The target, a CDI immunity protein domain-containing protein from Enterobacterales: MKFYDLYGFNGVSIFKAKSKVEEKLNFSFEERDSSYQGGIYYKFGDKESECFILKGNIDPFDGEPVEQMFSGYSVLLYVDMTSRSEEIKSLLSTKFDLLRHELFD

The starting design, an 81-residue minibinder with three helices: GREEIERRIAALFAYRHYALRVANGNAPDSPEAVQARREIRVLSNFALEVDDLPELTEENDRKKEAAIEEALAEIRRILAQ

Predicted starting complex, target first:
Amino acid sequence: MKFYDLYGFNGVSIFKAKSKVEEKLNFSFEERDSSYQGGIYYKFGDKESECFILKGNIDPFDGEPVEQMFSGYSVLLYVDMTSRSEEIKSLLSTKFDLLRHELFD
Amino acid sequence: GREEIERRIAALFAYRHYALRVANGNAPDSPEAVQARREIRVLSNFALEVDDLPELTEENDRKKEAAIEEALAEIRRILAQ
């Protein structure tokens, strides 16, 4: 089964959040810049595999939070297509809050 | 052509924005919000694919067109459920 997990982090820059994720999960993000993603974001992984997307909680269309129910978090980490949610949660739980854990077909 | 491909990309991002409004405007466990988040995931993957194709070449135009068709097919499957 593959899950789609959302984590939030507050009070730090996206750059510091990136460094924390890289440290905890032992990989290196690729930096991207996209107007459709709200500027700079970080990616590790590919389509059809486990993928990590780190971005600011700002919708570029109107400047409102992308995740309005979690507006208190300035940085969001999306963990897509993971089969190891519990492992990732245990590695991130001291720095990031798990906000959503969903199963999509 | 390229102009039409870009118009279709813009339309899919507009749809993603609409889906964000649906997800945020309904209870998180509601059928409406769950469906909207599924659509958002499809369109976010589509955005990542477009971001990987920055060069304006015929090859990348074909890849963008294929990504558009794949995203539309996935959205259609979600709506049929």

The site combined strands and loops. The target's strands supplied aromatic and aliphatic surface (Y4, Y41, I53, F104) among polar and charged residues (R32, S34, R100, E102), and mainly faced the binder's second helix. Its loops, including Y36 and a stretch from D59 to M69, lay mostly against the first helix. All structures and binding changes here came from computational prediction, with nothing measured. Each mutant was made from the best design so far, the incumbent, and compared with it.

## H17I

H17I, in the first helix, ranked far lower than the starting design. The histidine had hydrogen-bonded to target D59 while resting against target F61. Isoleucine kept the F61 contact but had no polar group to offer the carboxylate, which probably accounted for much of the loss.

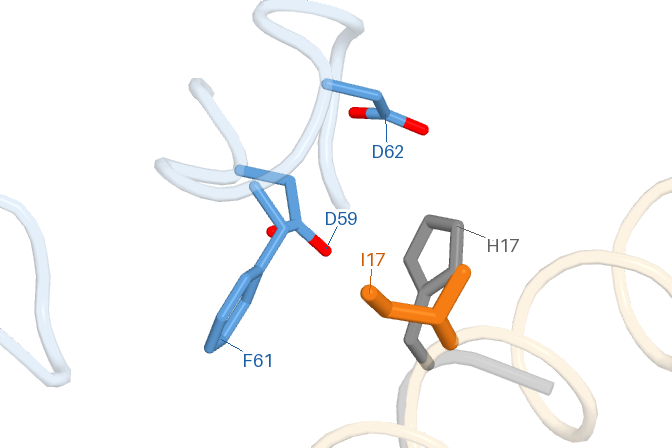
H17I beside target D59, F61 and D62, with the old side chain in gray, the new one in orange and target residues in blue. Here and below, any dashes link polar atoms that lie close in one sampled model; some don't hold up in repeat predictions, and the text doesn't count them.

## R38Q and E49Q

Together, R38Q and E49Q left the prediction essentially unchanged, and neither was kept. These second-helix glutamines still touched target F104 and K47, respectively. The salt bridge from position 49 to K47 disappeared, as did that between binder R41 and target D80, suggesting that neither pairing was essential.

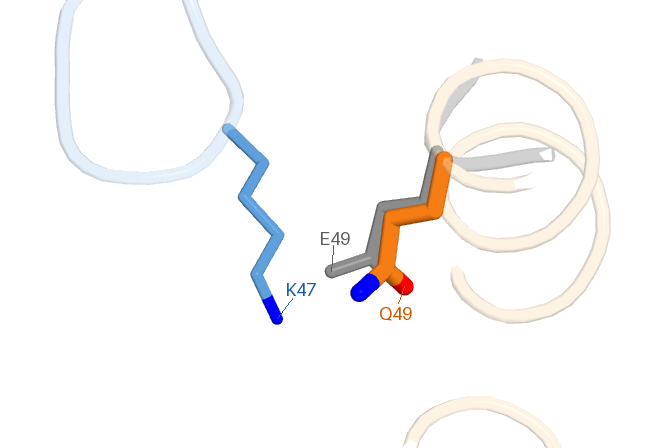
E49Q next to target K47.

## R37D and D51N

The mutant carrying R37D and D51N came out far behind in the prediction. In the incumbent's second helix, R37 formed a salt bridge with target E102, and D51 hydrogen-bonded to target S34 and Y41. The mutant could not be placed reliably on the target, so its contacts were unknown. An aspartate facing E102 could be repelled, and an amide is generally a weaker acceptor than a carboxylate, but the two effects could not be separated.

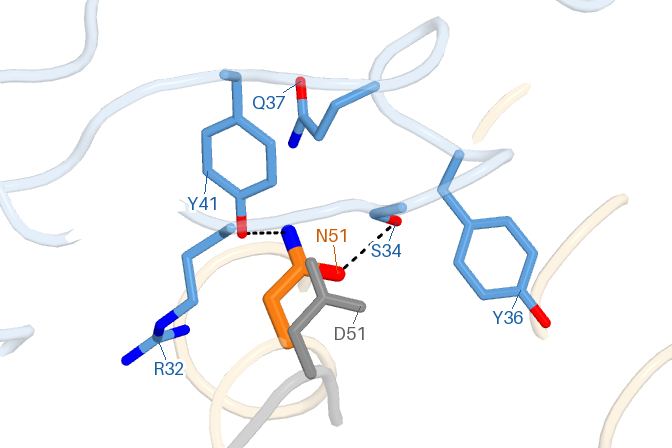
D51N with target R32, S34, Y36, Q37 and Y41.

## F13I and N24H

Combining F13I with N24H in the first helix gave a large predicted loss. Isoleucine still met target Y36, and histidine still lay against target Q68, but the asparagine's hydrogen bonds to the backbone of target V66 and Q68 were gone. A bulky ring may have fitted that loop poorly, or the beta-branched isoleucine may have suited the helix less well. Neither mutation was tested alone.

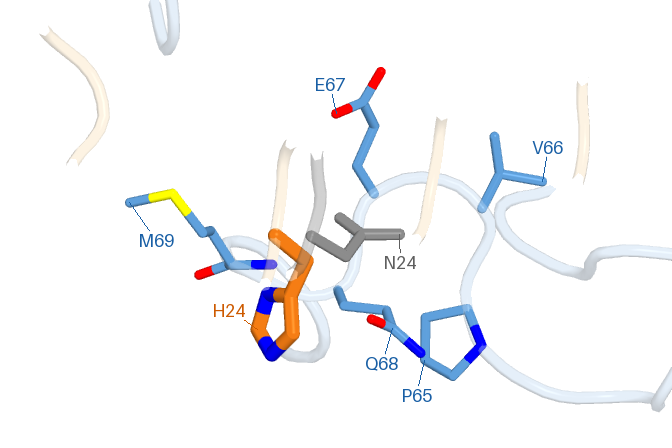
N24H along the target loop from P65 to M69.

## H17V

H17V was expected to reduce affinity sharply. Like isoleucine, valine preserved the contact with target F61 and gave up the hydrogen bond to target D59. No other contacts shifted this time, strengthening the inference that a branched hydrocarbon could not replace a flat ring with a hydrogen-bond donor.

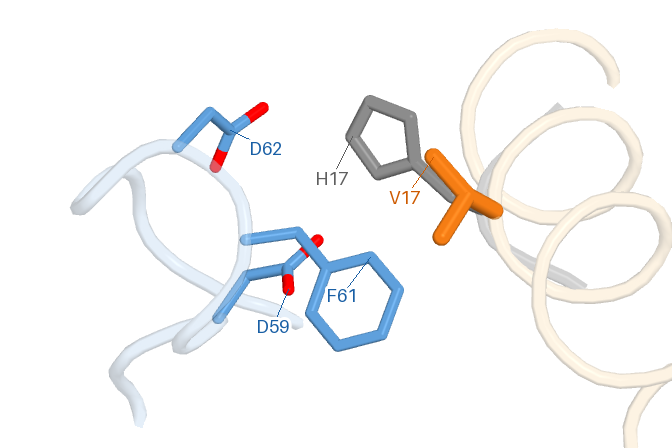
H17V near target D59, F61 and D62.

## R37I

By the score, R37I was far inferior. The arginine had stretched alongside target R100 and E102 and paired with the latter's charge, whereas isoleucine hardly reached either. Binder R41 switched its salt bridge from target D80 to E102, evidently without making up the difference. The reach and charge of R37 seemed to outweigh any repulsion from R100.

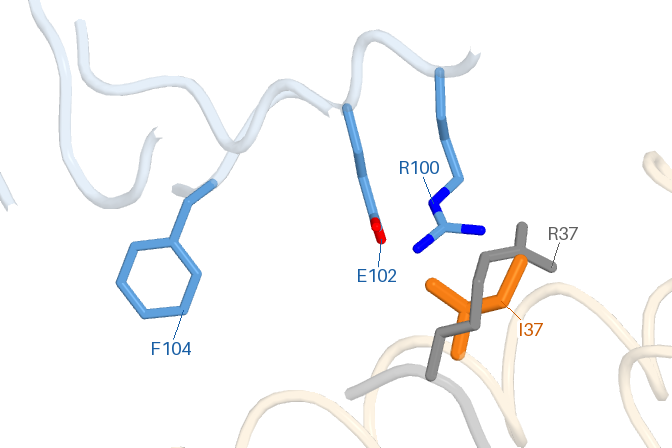
R37I opposite target R100, E102 and F104.

## N24D

N24D ranked about level with the incumbent and was not carried forward. Aspartate stayed against target Q68, but lost the backbone hydrogen bonds and brought a negative charge near target E67. Meanwhile binder L20 settled against target V66, and binder R21 reached target Q68 and the backbone of P65. These new contacts may have offset the cost.

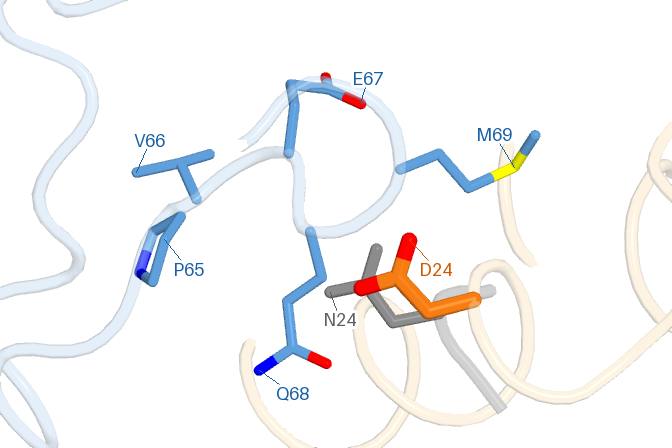
N24D with target P65, V66, E67, Q68 and M69.

## H17R and P28Y

Pairing H17R with P28Y produced a predicted loss. Arginine touched target F61 but did not reproduce the histidine's bond to target D59. In the binder's loop, position 28 left target M69, and the tyrosine instead lay against target R100 and hydrogen-bonded to E102, while binder R37 lost contact with R100. Either the missing D59 bond or this rearrangement could have been responsible.

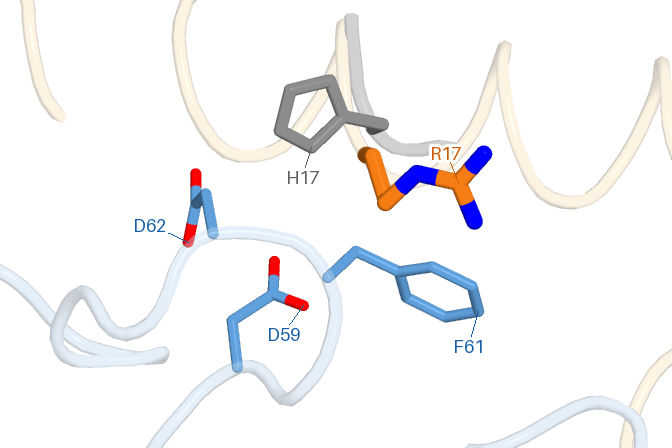
H17R among target D59, F61 and D62.

## D51S

D51S came out behind in the prediction. Serine retained the hydrogen bond to target S34 but only leaned against target Y41, to which the aspartate had also bonded. A short, neutral side chain was probably less able to bridge these hydroxyls. Binder N24 also lost its bonds to the target backbone, so the cost may not have been wholly local.

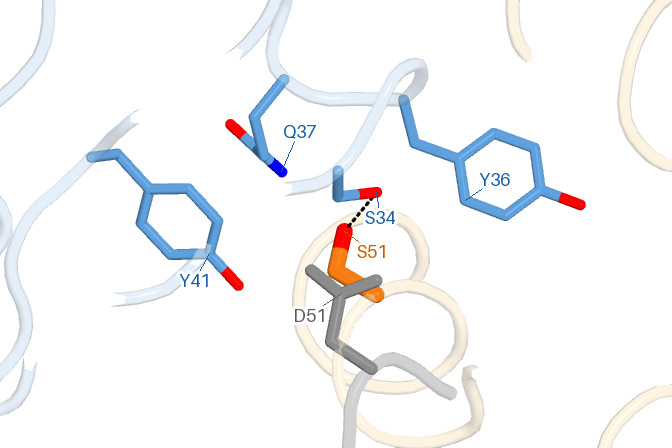
D51S beside target S34, Y36, Q37 and Y41.

## P28L and D51S

With P28L and D51S together, the design ranked lower than the incumbent. Leucine made no lasting contact where proline had met target M69. Serine now bonded to target Q37 as well as S34, yet still not to Y41, and binder N24 again lost its backbone bonds. The new partner apparently did not compensate, although the share due to P28L was unclear.

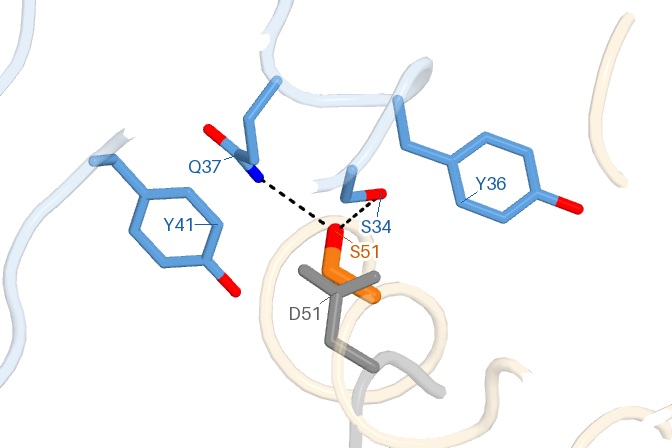
D51S in the double mutant, with target S34, Y36, Q37 and Y41.

## E49A

E49A made no appreciable difference to predicted affinity, and the incumbent stayed. Alanine gave up the salt bridge to target K47 and had no persistent contact of its own. This agreed with the earlier glutamine mutant: the ion pair seemed to contribute little, as is common when water competes for both charges.

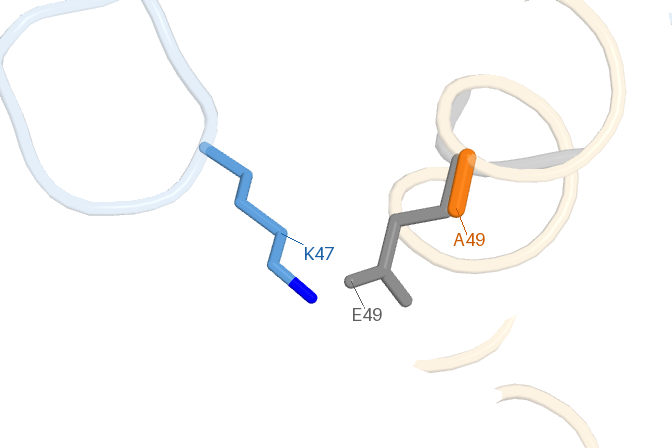
E49A across from target K47.

## N24Q

Lengthening the amide with N24Q was expected to reduce affinity. Glutamine kept the hydrogen bond to the backbone of target V66 and still touched target Q68, but no longer bonded to the Q68 backbone. Since aspartate had shed these bonds without a net penalty, the extra length may have mattered more than the missing bond.

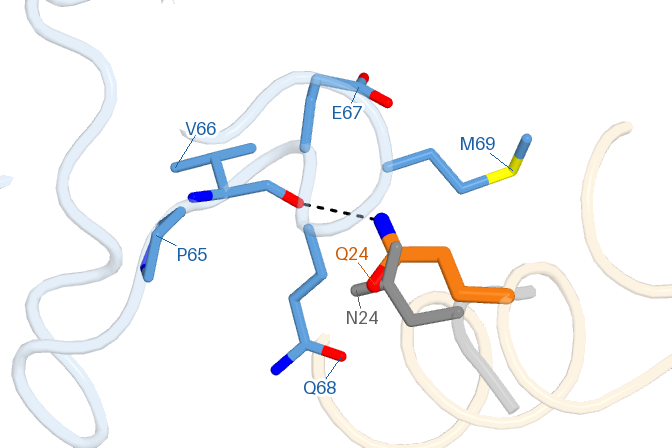
N24Q against target residues P65 to M69.

## R37H

R37H led to a large predicted loss. Histidine only grazed target R100, E102 and F104, and the salt bridge to E102 was gone. Being shorter than arginine and mostly neutral, it supported the inference from isoleucine that this position needed length and positive charge, which polarity alone could not replace.

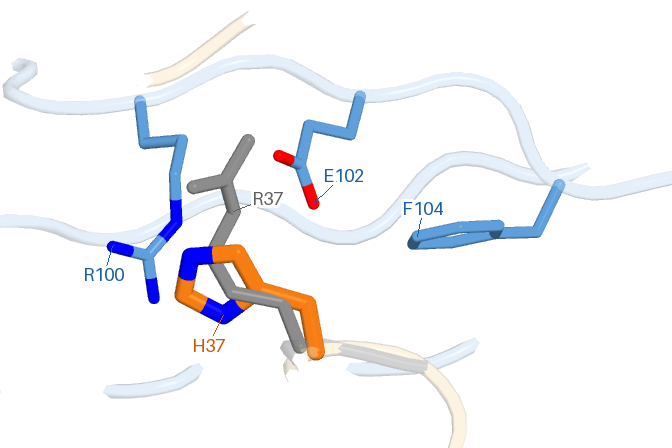
R37H facing target R100, E102 and F104.

## L20H

L20H ranked higher and replaced the starting design as the incumbent. The leucine, in the first helix, had made only glancing contact with target D59 and V66. Histidine sat against V66 and hydrogen-bonded to its backbone. The gain plausibly came from satisfying a main-chain polar group in the loop, something leucine's side chain could not do.

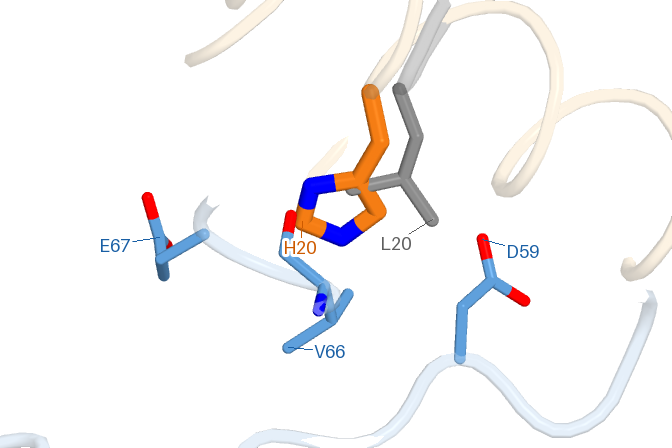
L20H near target D59, V66 and E67.

## F13L and A47F

Adding F13L and A47F to the L20H design gave a predicted gain, and both were carried forward. Leucine maintained position 13's contact with target Y36. On the second helix, A47 had scarcely reached target Q37, whereas phenylalanine met Y36, so that both mutated side chains lay against this tyrosine. Binder N24 also gained contact with target M69 and a bond to its backbone, while binder L48 lost touch with target K43. Fuller burial of Y36 was a likely explanation, though neither mutation could be credited alone.

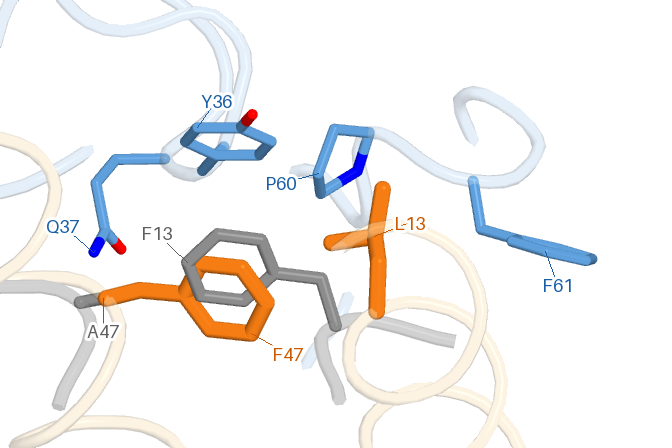
F13L and A47F with target Y36, Q37, P60 and F61.

## R37N and L48W

The combination of R37N and L48W fell far behind the new incumbent in the prediction. Asparagine touched target E102 but lost the salt bridge and the contact with target R100. Tryptophan kept the leucine's contacts with target Y41 and I53 and added K43 and C51, along with a backbone hydrogen bond to target R32. The result matched the other replacements of R37, so the tryptophan's own effect remained unknown.

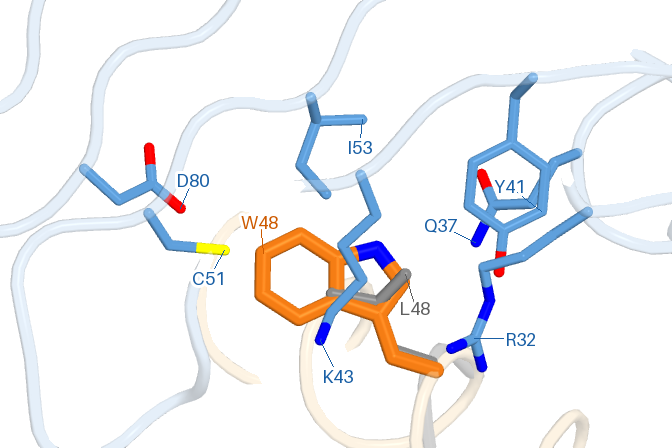
L48W with target residues including R32, Y41, K43, C51 and I53.

## H17R and H20M

H17R with H20M was inferior by the score and was dropped. This time arginine formed salt bridges with target D59 and D62 while staying against F61. Methionine barely reached target V66 and lost the histidine's backbone bond, and binder L13 and A14 lost their respective contacts with target Y36 and F61. Giving up H20 and disturbing the first helix may have cost more than the new ion pairs returned.

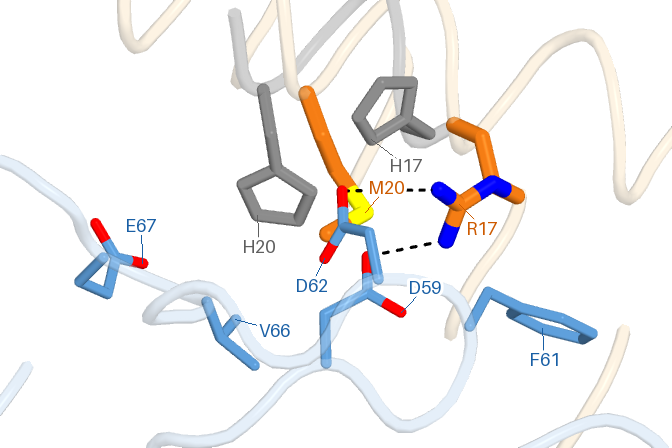
H17R and H20M with target D59, F61, D62, V66 and E67.

## The overall best design

The best design carried F13L, L20H and A47F, ranked far higher than the start, and had a confidently predicted interface.

Its sequence: GREEIERRIAALLAYRHYAHRVANGNAPDSPEAVQARREIRVLSNFFLEVDDLPELTEENDRKKEAAIEEALAEIRRILAQ

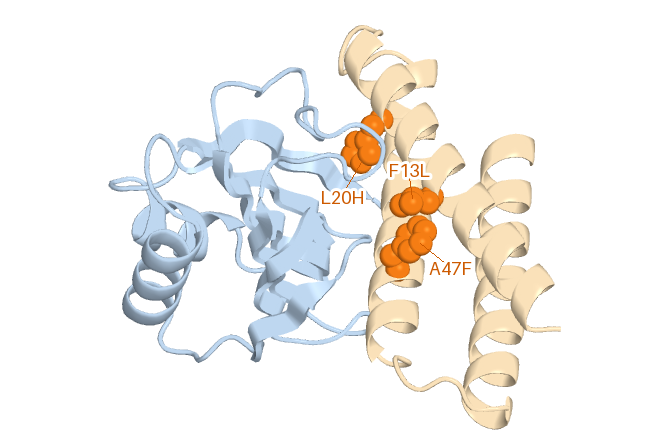
The whole final complex, with the target in pale blue, the binder in pale orange and the side chains that differ from the start as orange spheres.

## What the predictions favored

The clearest preferences were for histidine at binder position 17, bonding to target D59 while resting on F61, and arginine at 37, long enough to pair with target E102. Aspartate was favored over serine at 51, where it bridged target S34 and Y41. Along the target's V66 to M69 loop, the predictions favored a hydrogen-bonding histidine at 20 and a short polar residue, asparagine or aspartate, at 24. Around target Y36 they favored hydrophobic cover, supplied by leucine at 13 and phenylalanine at 47 as a pair.

Binder position 49 tolerated losing its charge, as did 38 in the one mutant that tested it. The changes to avoid, by these predictions, were branched aliphatic residues at 17, shorter neutral or acidic residues at 37, serine at 51 and larger side chains at 24. Arginine at 17 also warranted caution, since both double mutants containing it ranked lower, even when it formed new salt bridges.